Designing a nanobody against ribosomal protein uS17

The target is the bacterial small ribosomal subunit protein uS17: MKREKVGRVVSDRMAKTIVVEVERRQRHPLYRKFVNKRSKFHAHDEANRAVIGDLVKIEETRPLSRKKHWKLVEILKQAEA

The starting nanobody, numbered sequentially rather than by an antibody scheme, is: QVKLEESGGGSVQAGGSLRLSCAASGHTISTSIVGWFRQVPGKEREGVARIIVARGSTWYADSVRDRFTISQDNAKNTVYLQMNSLKLEDTAIYYCTLSEYSPSRLYAGAAVWGQGTQVTVSS

Predicted complex (target, then binder):
Amino acid sequence: MKREKVGRVVSDRMAKTIVVEVERRQRHPLYRKFVNKRSKFHAHDEANRAVIGDLVKIEETRPLSRKKHWKLVEILKQAEA
Amino acid sequence: QVKLEESGGGSVQAGGSLRLSCAASGHTISTSIVGWFRQVPGKEREGVARIIVARGSTWYADSVRDRFTISQDNAKNTVYLQMNSLKLEDTAIYYCTLSEYSPSRLYAGAAVWGQGTQVTVSS
């Protein structure tokens, strides 16, 4: 089963490529509290459907380029301006 | 000076259809992202449909997929939302939005919003 992630589009400057920021909570080993971690993923957007601010689902795929190992599956919520 | 005027709202029985219009003035839609949002009073607004006019790229919320269709008429500078098979939960104020589309750079400004048009679906 391929990995999926949900995040916000933070860049749509490149054709057919978006950058998605995914936030995850992780347990801090010293503080016994959750902290938020953010990671950015390059995802393929074949139809250039997503824009900055969209909440999207991306799925792991074969490498499409050196950094692009994800593809856009679904726009969950459109950006509010 | 961009202005949006929504029209086409009203009351309809469940299963019926309505077509909303969003006429823009002061800016061409051909270089714009035009979207529809809806809001039930007391709840958060939710995105319904969007078109990136220059590319013809559309998006729909899951709750309206296969029932609503967004389209454009560049000559009339107008975007439409065809709403078929309407359900009680589609009752809301519907807002049109317009923003500049620039895939090579970040947005600099806020979207323009219309005043809204009421859609009421009854059983």

None of these binders has been made or tested, so every structure and binding outcome is a prediction.

1. What does S57T+L106R do to the starting design? In the binder's CDR2 loop, S57 hydrogen-bonds to the backbone of target A47 and rests against target R49, while L106 in CDR3 lies against target I52. Predicted affinity rises, and this becomes the running best. T57 keeps the R49 contact without the hydrogen bond, and R106 just reaches target D12. A positive charge near that aspartate may help, but the two changes cannot be separated here.

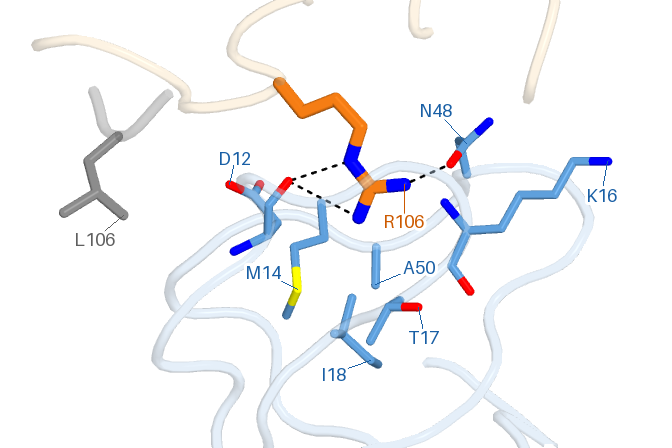
L106R near target D12, M14 and N48, with the old side chain gray, the new one orange and target residues blue. In every panel, a dashed line is a polar contact in that particular model; a bond that most other predictions lack is treated as absent in the text.

2. How does S104D+G109A fare in CDR3? S104 grazes target R13, and G109 grazes target A81. Predicted affinity holds about steady, so the running best stays. D104 still brushes R13, and A109 has no lasting contact. Binder R105 gains a salt bridge to target D12 while binder Y107 leaves target I52, shifts that may cancel.

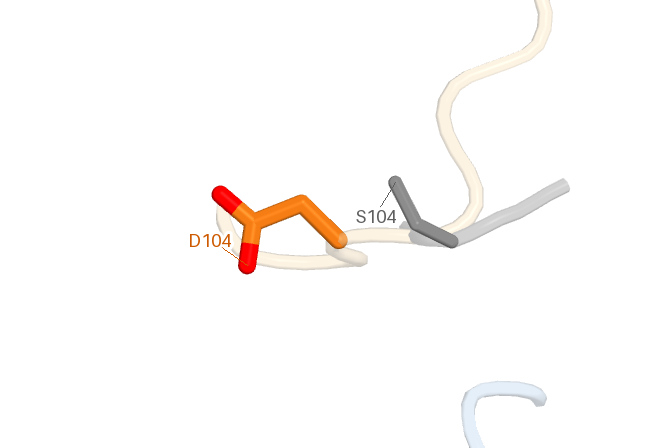
S104D, with no target residue close enough to draw.

3. What happens with I52W? The binder's I52, in CDR2, lightly touches target N48, R49 and V51. The design is predicted to bind far worse, and no reliable pose emerges. Tryptophan is probably too bulky for this space.

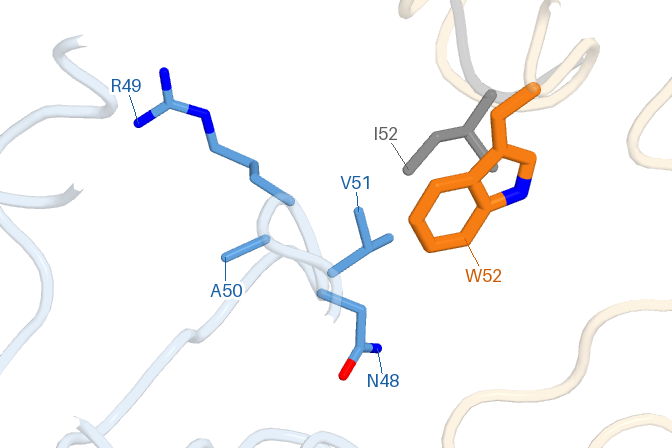
Binder change I52W beside target N48, R49, A50 and V51.

4. Where does T57S+A110G lead? T57 rests against target R49, and A110 in CDR3 skims target A81. Predicted affinity is essentially unchanged, and neither change is kept. Serine recovers the bond to target A47's backbone, G110 has no steady contact, and binder Y107 comes off target I52. Position 57 seems to accept either small hydroxyl side chain.

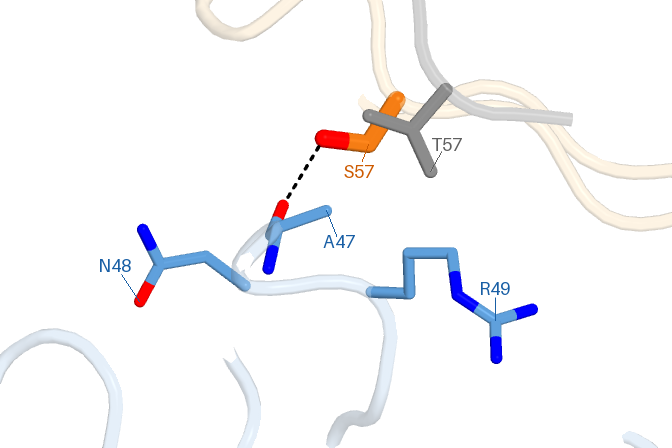
T57S beside target A47, N48 and R49.

5. What about R50E+R106I? R50 in CDR2 forms a salt bridge with target D54, hydrogen-bonds to the backbone of target R49 and lies against target Q78. R106 only brushes target D12. Predicted affinity falls sharply, and the binder cannot be placed with confidence. Glutamate would likely repel D54, though either change could contribute.

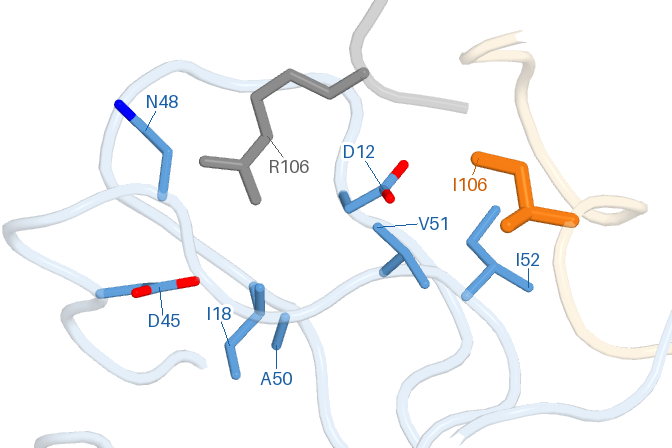
R106I overlaid on the earlier pose, near target D12, V51 and I52.

6. What does the extra methyl group of G35A do? G35, in CDR1, makes glancing contact with target Q78. The design is predicted to bind about as well, and the running best stands. A35 still grazes Q78. Binder T97 gains contact with target A81, perhaps offsetting a lost backbone hydrogen bond between binder A49 and Q78.

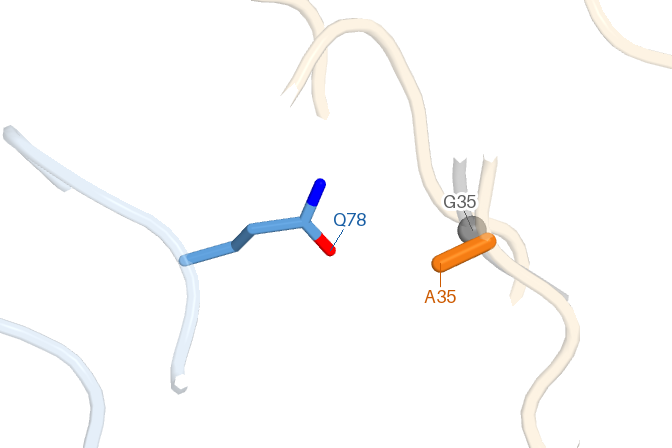
G35A next to target Q78.

7. How does CDR2 respond to R50N+R55W? R50 engages target D54, R49 and Q78, and R55 leans on target N48. The result is a large fall in predicted affinity, with no dependable pose. Short, neutral asparagine cannot replace the salt bridge, a plausible cause, although the tryptophan may also matter.

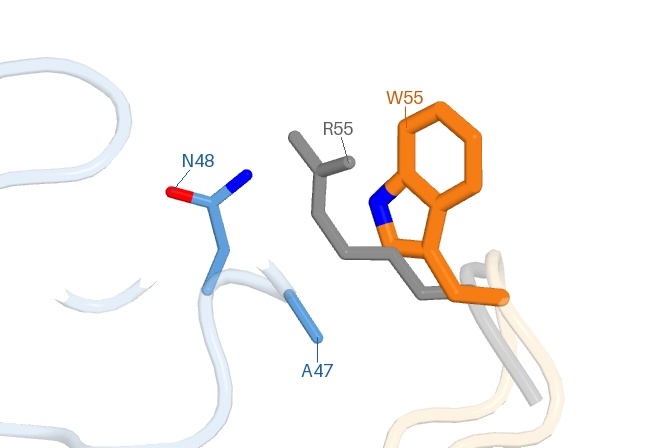
R55W overlaid on the earlier pose, beside target A47 and N48.

8. What follows from S104K+R105K? These CDR3 residues barely reach target R13 and D12, respectively. Predicted affinity stays about level, and the pair is not carried forward. Neither lysine finds a steady partner, suggesting that the old contacts contribute little.

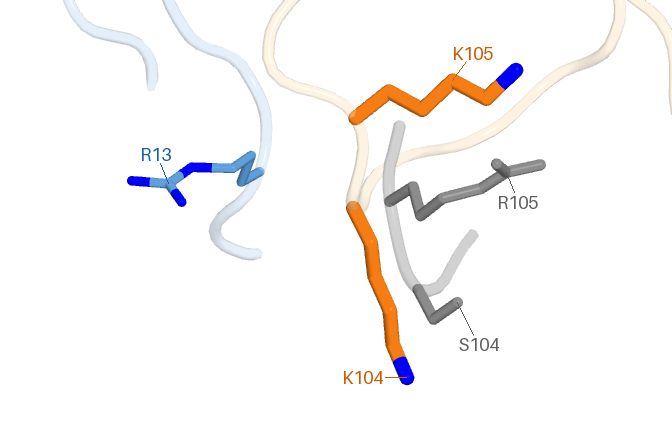
S104K+R105K near target R13.

9. How does lysine compare with arginine in R50K? The old side chain pairs with target D54 while also contacting target Q78 and the backbone of target R49. This design is predicted to bind far worse, and its placement is uncertain. Positive charge alone is apparently insufficient. The site probably needs arginine's reach and its flat guanidinium group, which can donate hydrogen bonds to several partners.

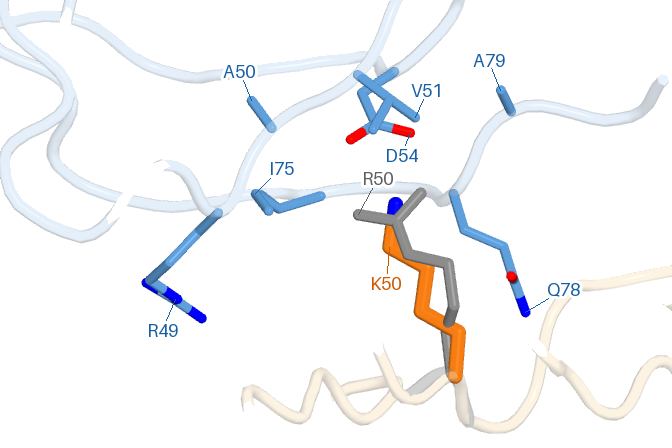
R50K overlaid on the earlier pose, among target R49, D54 and Q78.

10. What is the effect of R50I+S99D? R50 holds the salt bridge to target D54, whereas S99 in CDR3 has no steady target contact. Predicted affinity falls steeply, leaving no trustworthy pose. Isoleucine cannot make arginine's polar bonds, which could explain the loss, but S99D may share the blame.

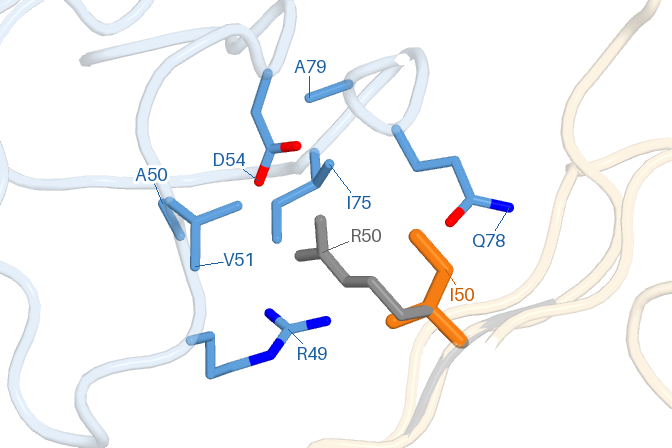
R50I overlaid on the earlier pose, near target V51, D54 and Q78.

11. What happens when CDR3 takes S99R+Y107S? S99 has no regular partner, and Y107 lies against target I52. The design is predicted to bind better and becomes the running best. R99 hydrogen-bonds to the backbone of target I52, S107 hydrogen-bonds to target D12, and binder W113 settles against target E80. The new bonds may outweigh the lost aromatic contact, though neither change can be credited alone.

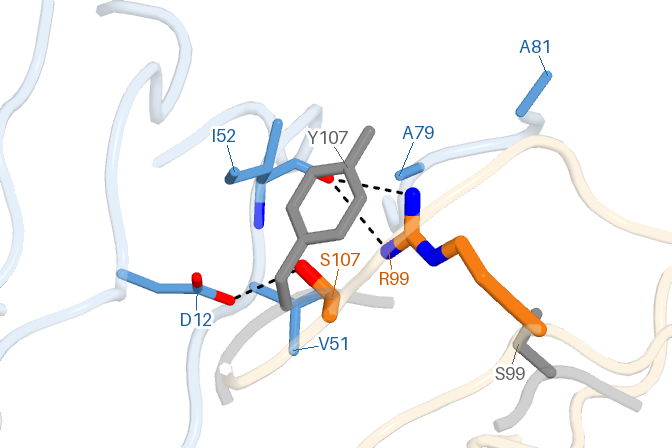
S99R+Y107S with target D12, V51, I52 and A81.

12. How does T57I+Y101G compare? T57 sits against target R49, and Y101 in CDR3 skims target V51. Predicted affinity hardly moves, so the running best remains. I57 keeps the R49 contact, suggesting that a hydroxyl is optional there, and G101 has no steady partner. Binder R55 and R106 lose their packing against target N48 and R13, at no evident net cost.

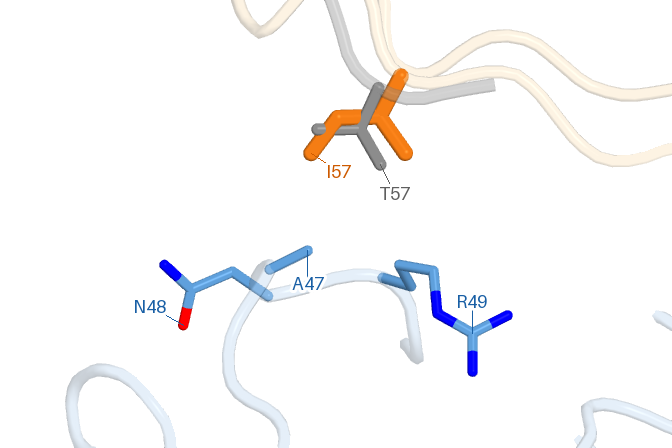
T57I beside target A47, N48 and R49.

13. What does Y101H+S107T bring? Y101 grazes target V51, and S107 hydrogen-bonds to target D12. Predicted affinity falls. H101 lightly touches D12 and V51, while T107 loses the bond and only brushes target I52. Binder R106 also stops packing against D12, and binder R45 loses its salt bridge to target E80. A looser fit around D12 may be part of the reason.

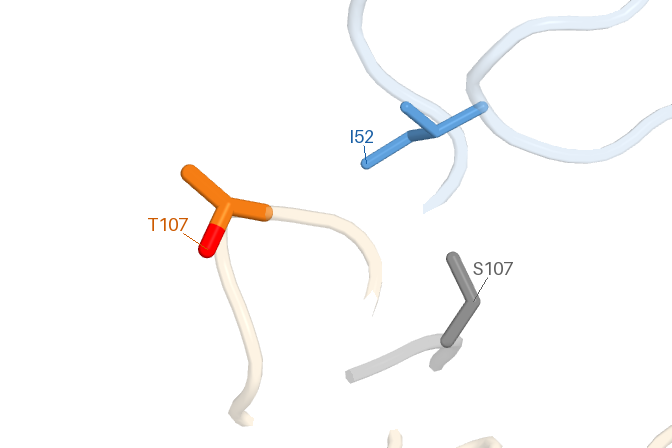
S107T near target I52.

14. What comes of G35L+R106V? G35 just touches target Q78, and R106 now lies against target D12 and R13. The design is predicted to bind much worse, with no convincing pose. Leucine might crowd Q78, valine might fall short of arginine's contacts, or both.

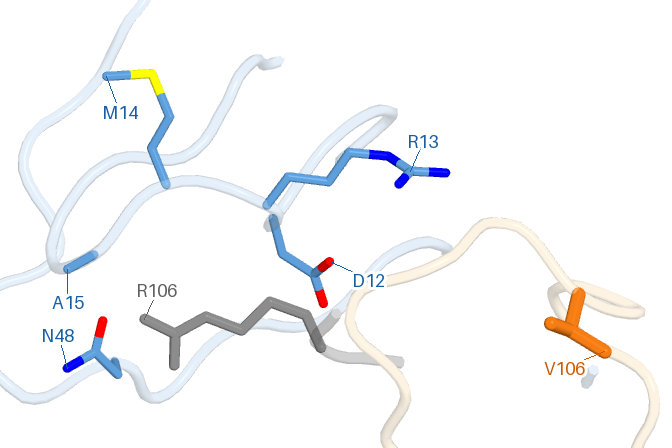
R106V overlaid on the earlier pose, near target D12, R13 and A15.

15. How does W59Y+R106M turn out? W59 in CDR2 rests on target I75 and Q78 and hydrogen-bonds to the I75 backbone, while R106 contacts target D12 and R13. Predicted affinity falls a long way. Y59 keeps the packing without the bond, and M106 only grazes target V10, S11, R13 and I52. Hydrogen bonds from binder W36 to Q78 and binder S107 to D12 also disappear. Similar bulk seems a poor substitute for these polar contacts, though each change's share is unknown.

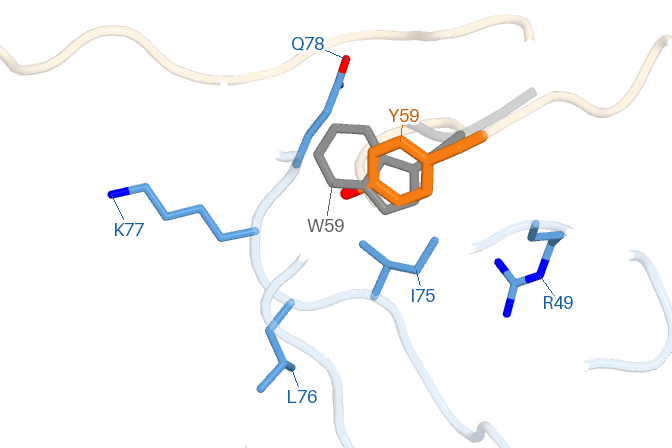
W59Y beside target I75, K77 and Q78.

16. What does reversing a charge with R55E do? R55 in CDR2 leans on target N48. Predicted affinity rises, giving a new running best. E55 keeps that contact and adds a hydrogen bond to N48. Binder I52, T57 and R106 gain packing against target R49, A47 and A15, respectively. Glutamate can accept a bond from asparagine's amide, which may seat the loop more snugly.

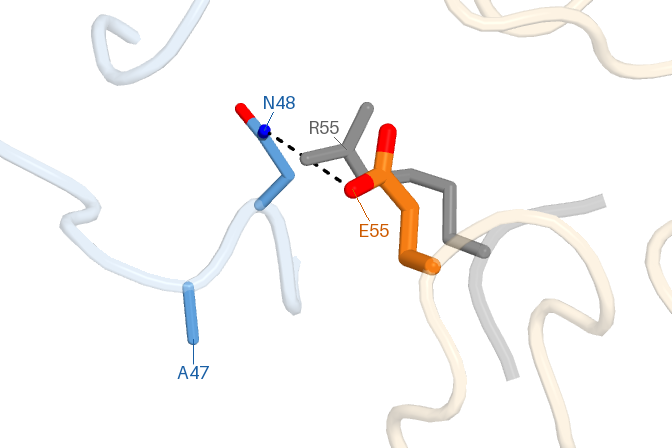
R55E beside target A47 and N48.

17. What about I52L+R99Y? Binder I52 lies against target R49, and R99 hydrogen-bonds to the backbones of target I52 and A81. The design is predicted to bind far worse. L52 keeps its contact, and Y99 bonds to and rests on A81 but loses the bond to target I52. Binder R50 gains contact with target V51, while binder R106 leaves target A15. The missing bond may matter, but these modest shifts do not fully explain so large a fall.

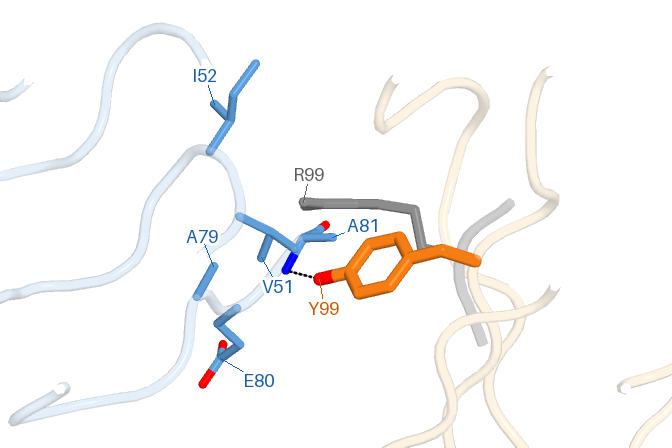
R99Y near target I52, E80 and A81.

18. Where does R99I+R106Y leave the design? R99 links to the target backbone at I52 and A81, and R106 stretches along target D12, R13 and A15. Predicted affinity falls heavily, and no reliable pose is found. Isoleucine's side chain cannot donate hydrogen bonds, and tyrosine lacks a charge to complement D12, so either could be responsible.

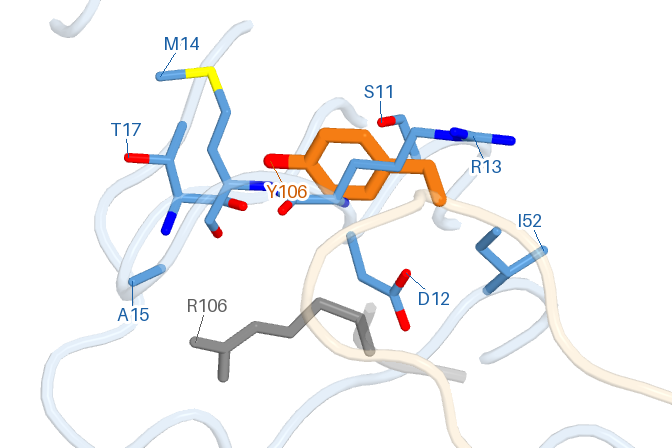
R106Y overlaid on the earlier pose, near target D12, R13 and A15.

19. What does R50G do on its own? R50 still engages target D54, Q78 and the backbone of target R49. The design is predicted to bind far worse and has no well-defined pose. Glycine removes the whole side chain, and presumably those interactions with it.

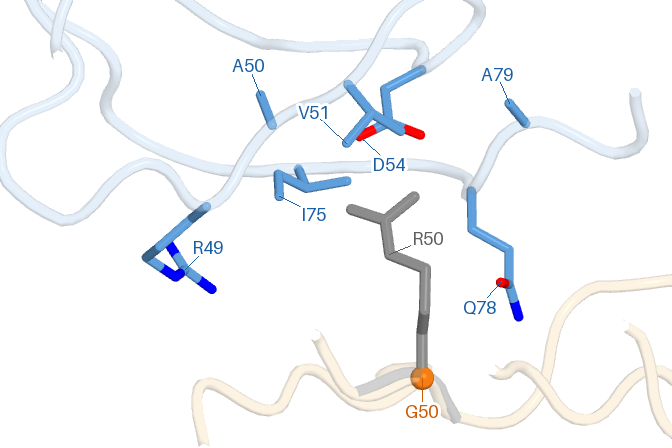
R50G overlaid on the earlier pose, among target R49, D54 and Q78.

Design 16 is the best overall. It carries R55E+S57T+S99R+L106R+Y107S, has a confidently modelled interface and is predicted to bind far better than the starting nanobody.

Its sequence is: QVKLEESGGGSVQAGGSLRLSCAASGHTISTSIVGWFRQVPGKEREGVARIIVAEGTTWYADSVRDRFTISQDNAKNTVYLQMNSLKLEDTAIYYCTLREYSPSRRSAGAAVWGQGTQVTVSS

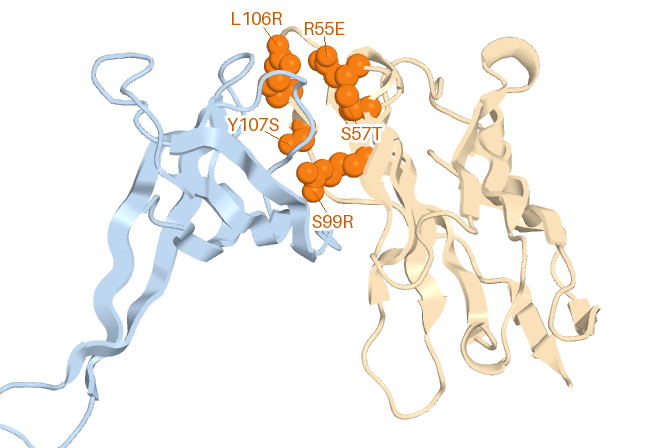
The final complex, with the target pale blue, the binder pale orange and side chains that differ from the start as orange spheres.

Above all, the predictions favor arginine at binder position 50, where it meets target D54, Q78 and the R49 backbone. Every design that replaces it, even with lysine alone, is predicted to bind far worse. Nearby, they favor a hydrogen-bond acceptor, glutamate, at 55 facing target N48. The best design also keeps W59 against target I75, K77 and Q78. Its framework helps hold that end of the target, with backbone bonds from W36 and A49 to target Q78, and F37 and W113 against target E80.

In CDR3, the favored combination is polar: R99 donating bonds to the target backbone, R106 lying along target D12, R13 and A15, and a small serine at 107 bonding to D12. These preferences come from paired changes, so each is less certain individually.

Binder position 57 appears to accept serine, threonine or isoleucine, and the changes tried at 104, 105, 109 and 110 make little predicted difference. The predictions argue against tryptophan at binder position 52 and, more tentatively, against leucine at 35, where alanine is tolerated. They also discourage trading the hydrogen bonds at 59, 99 and 107 for side chains that merely fill similar space.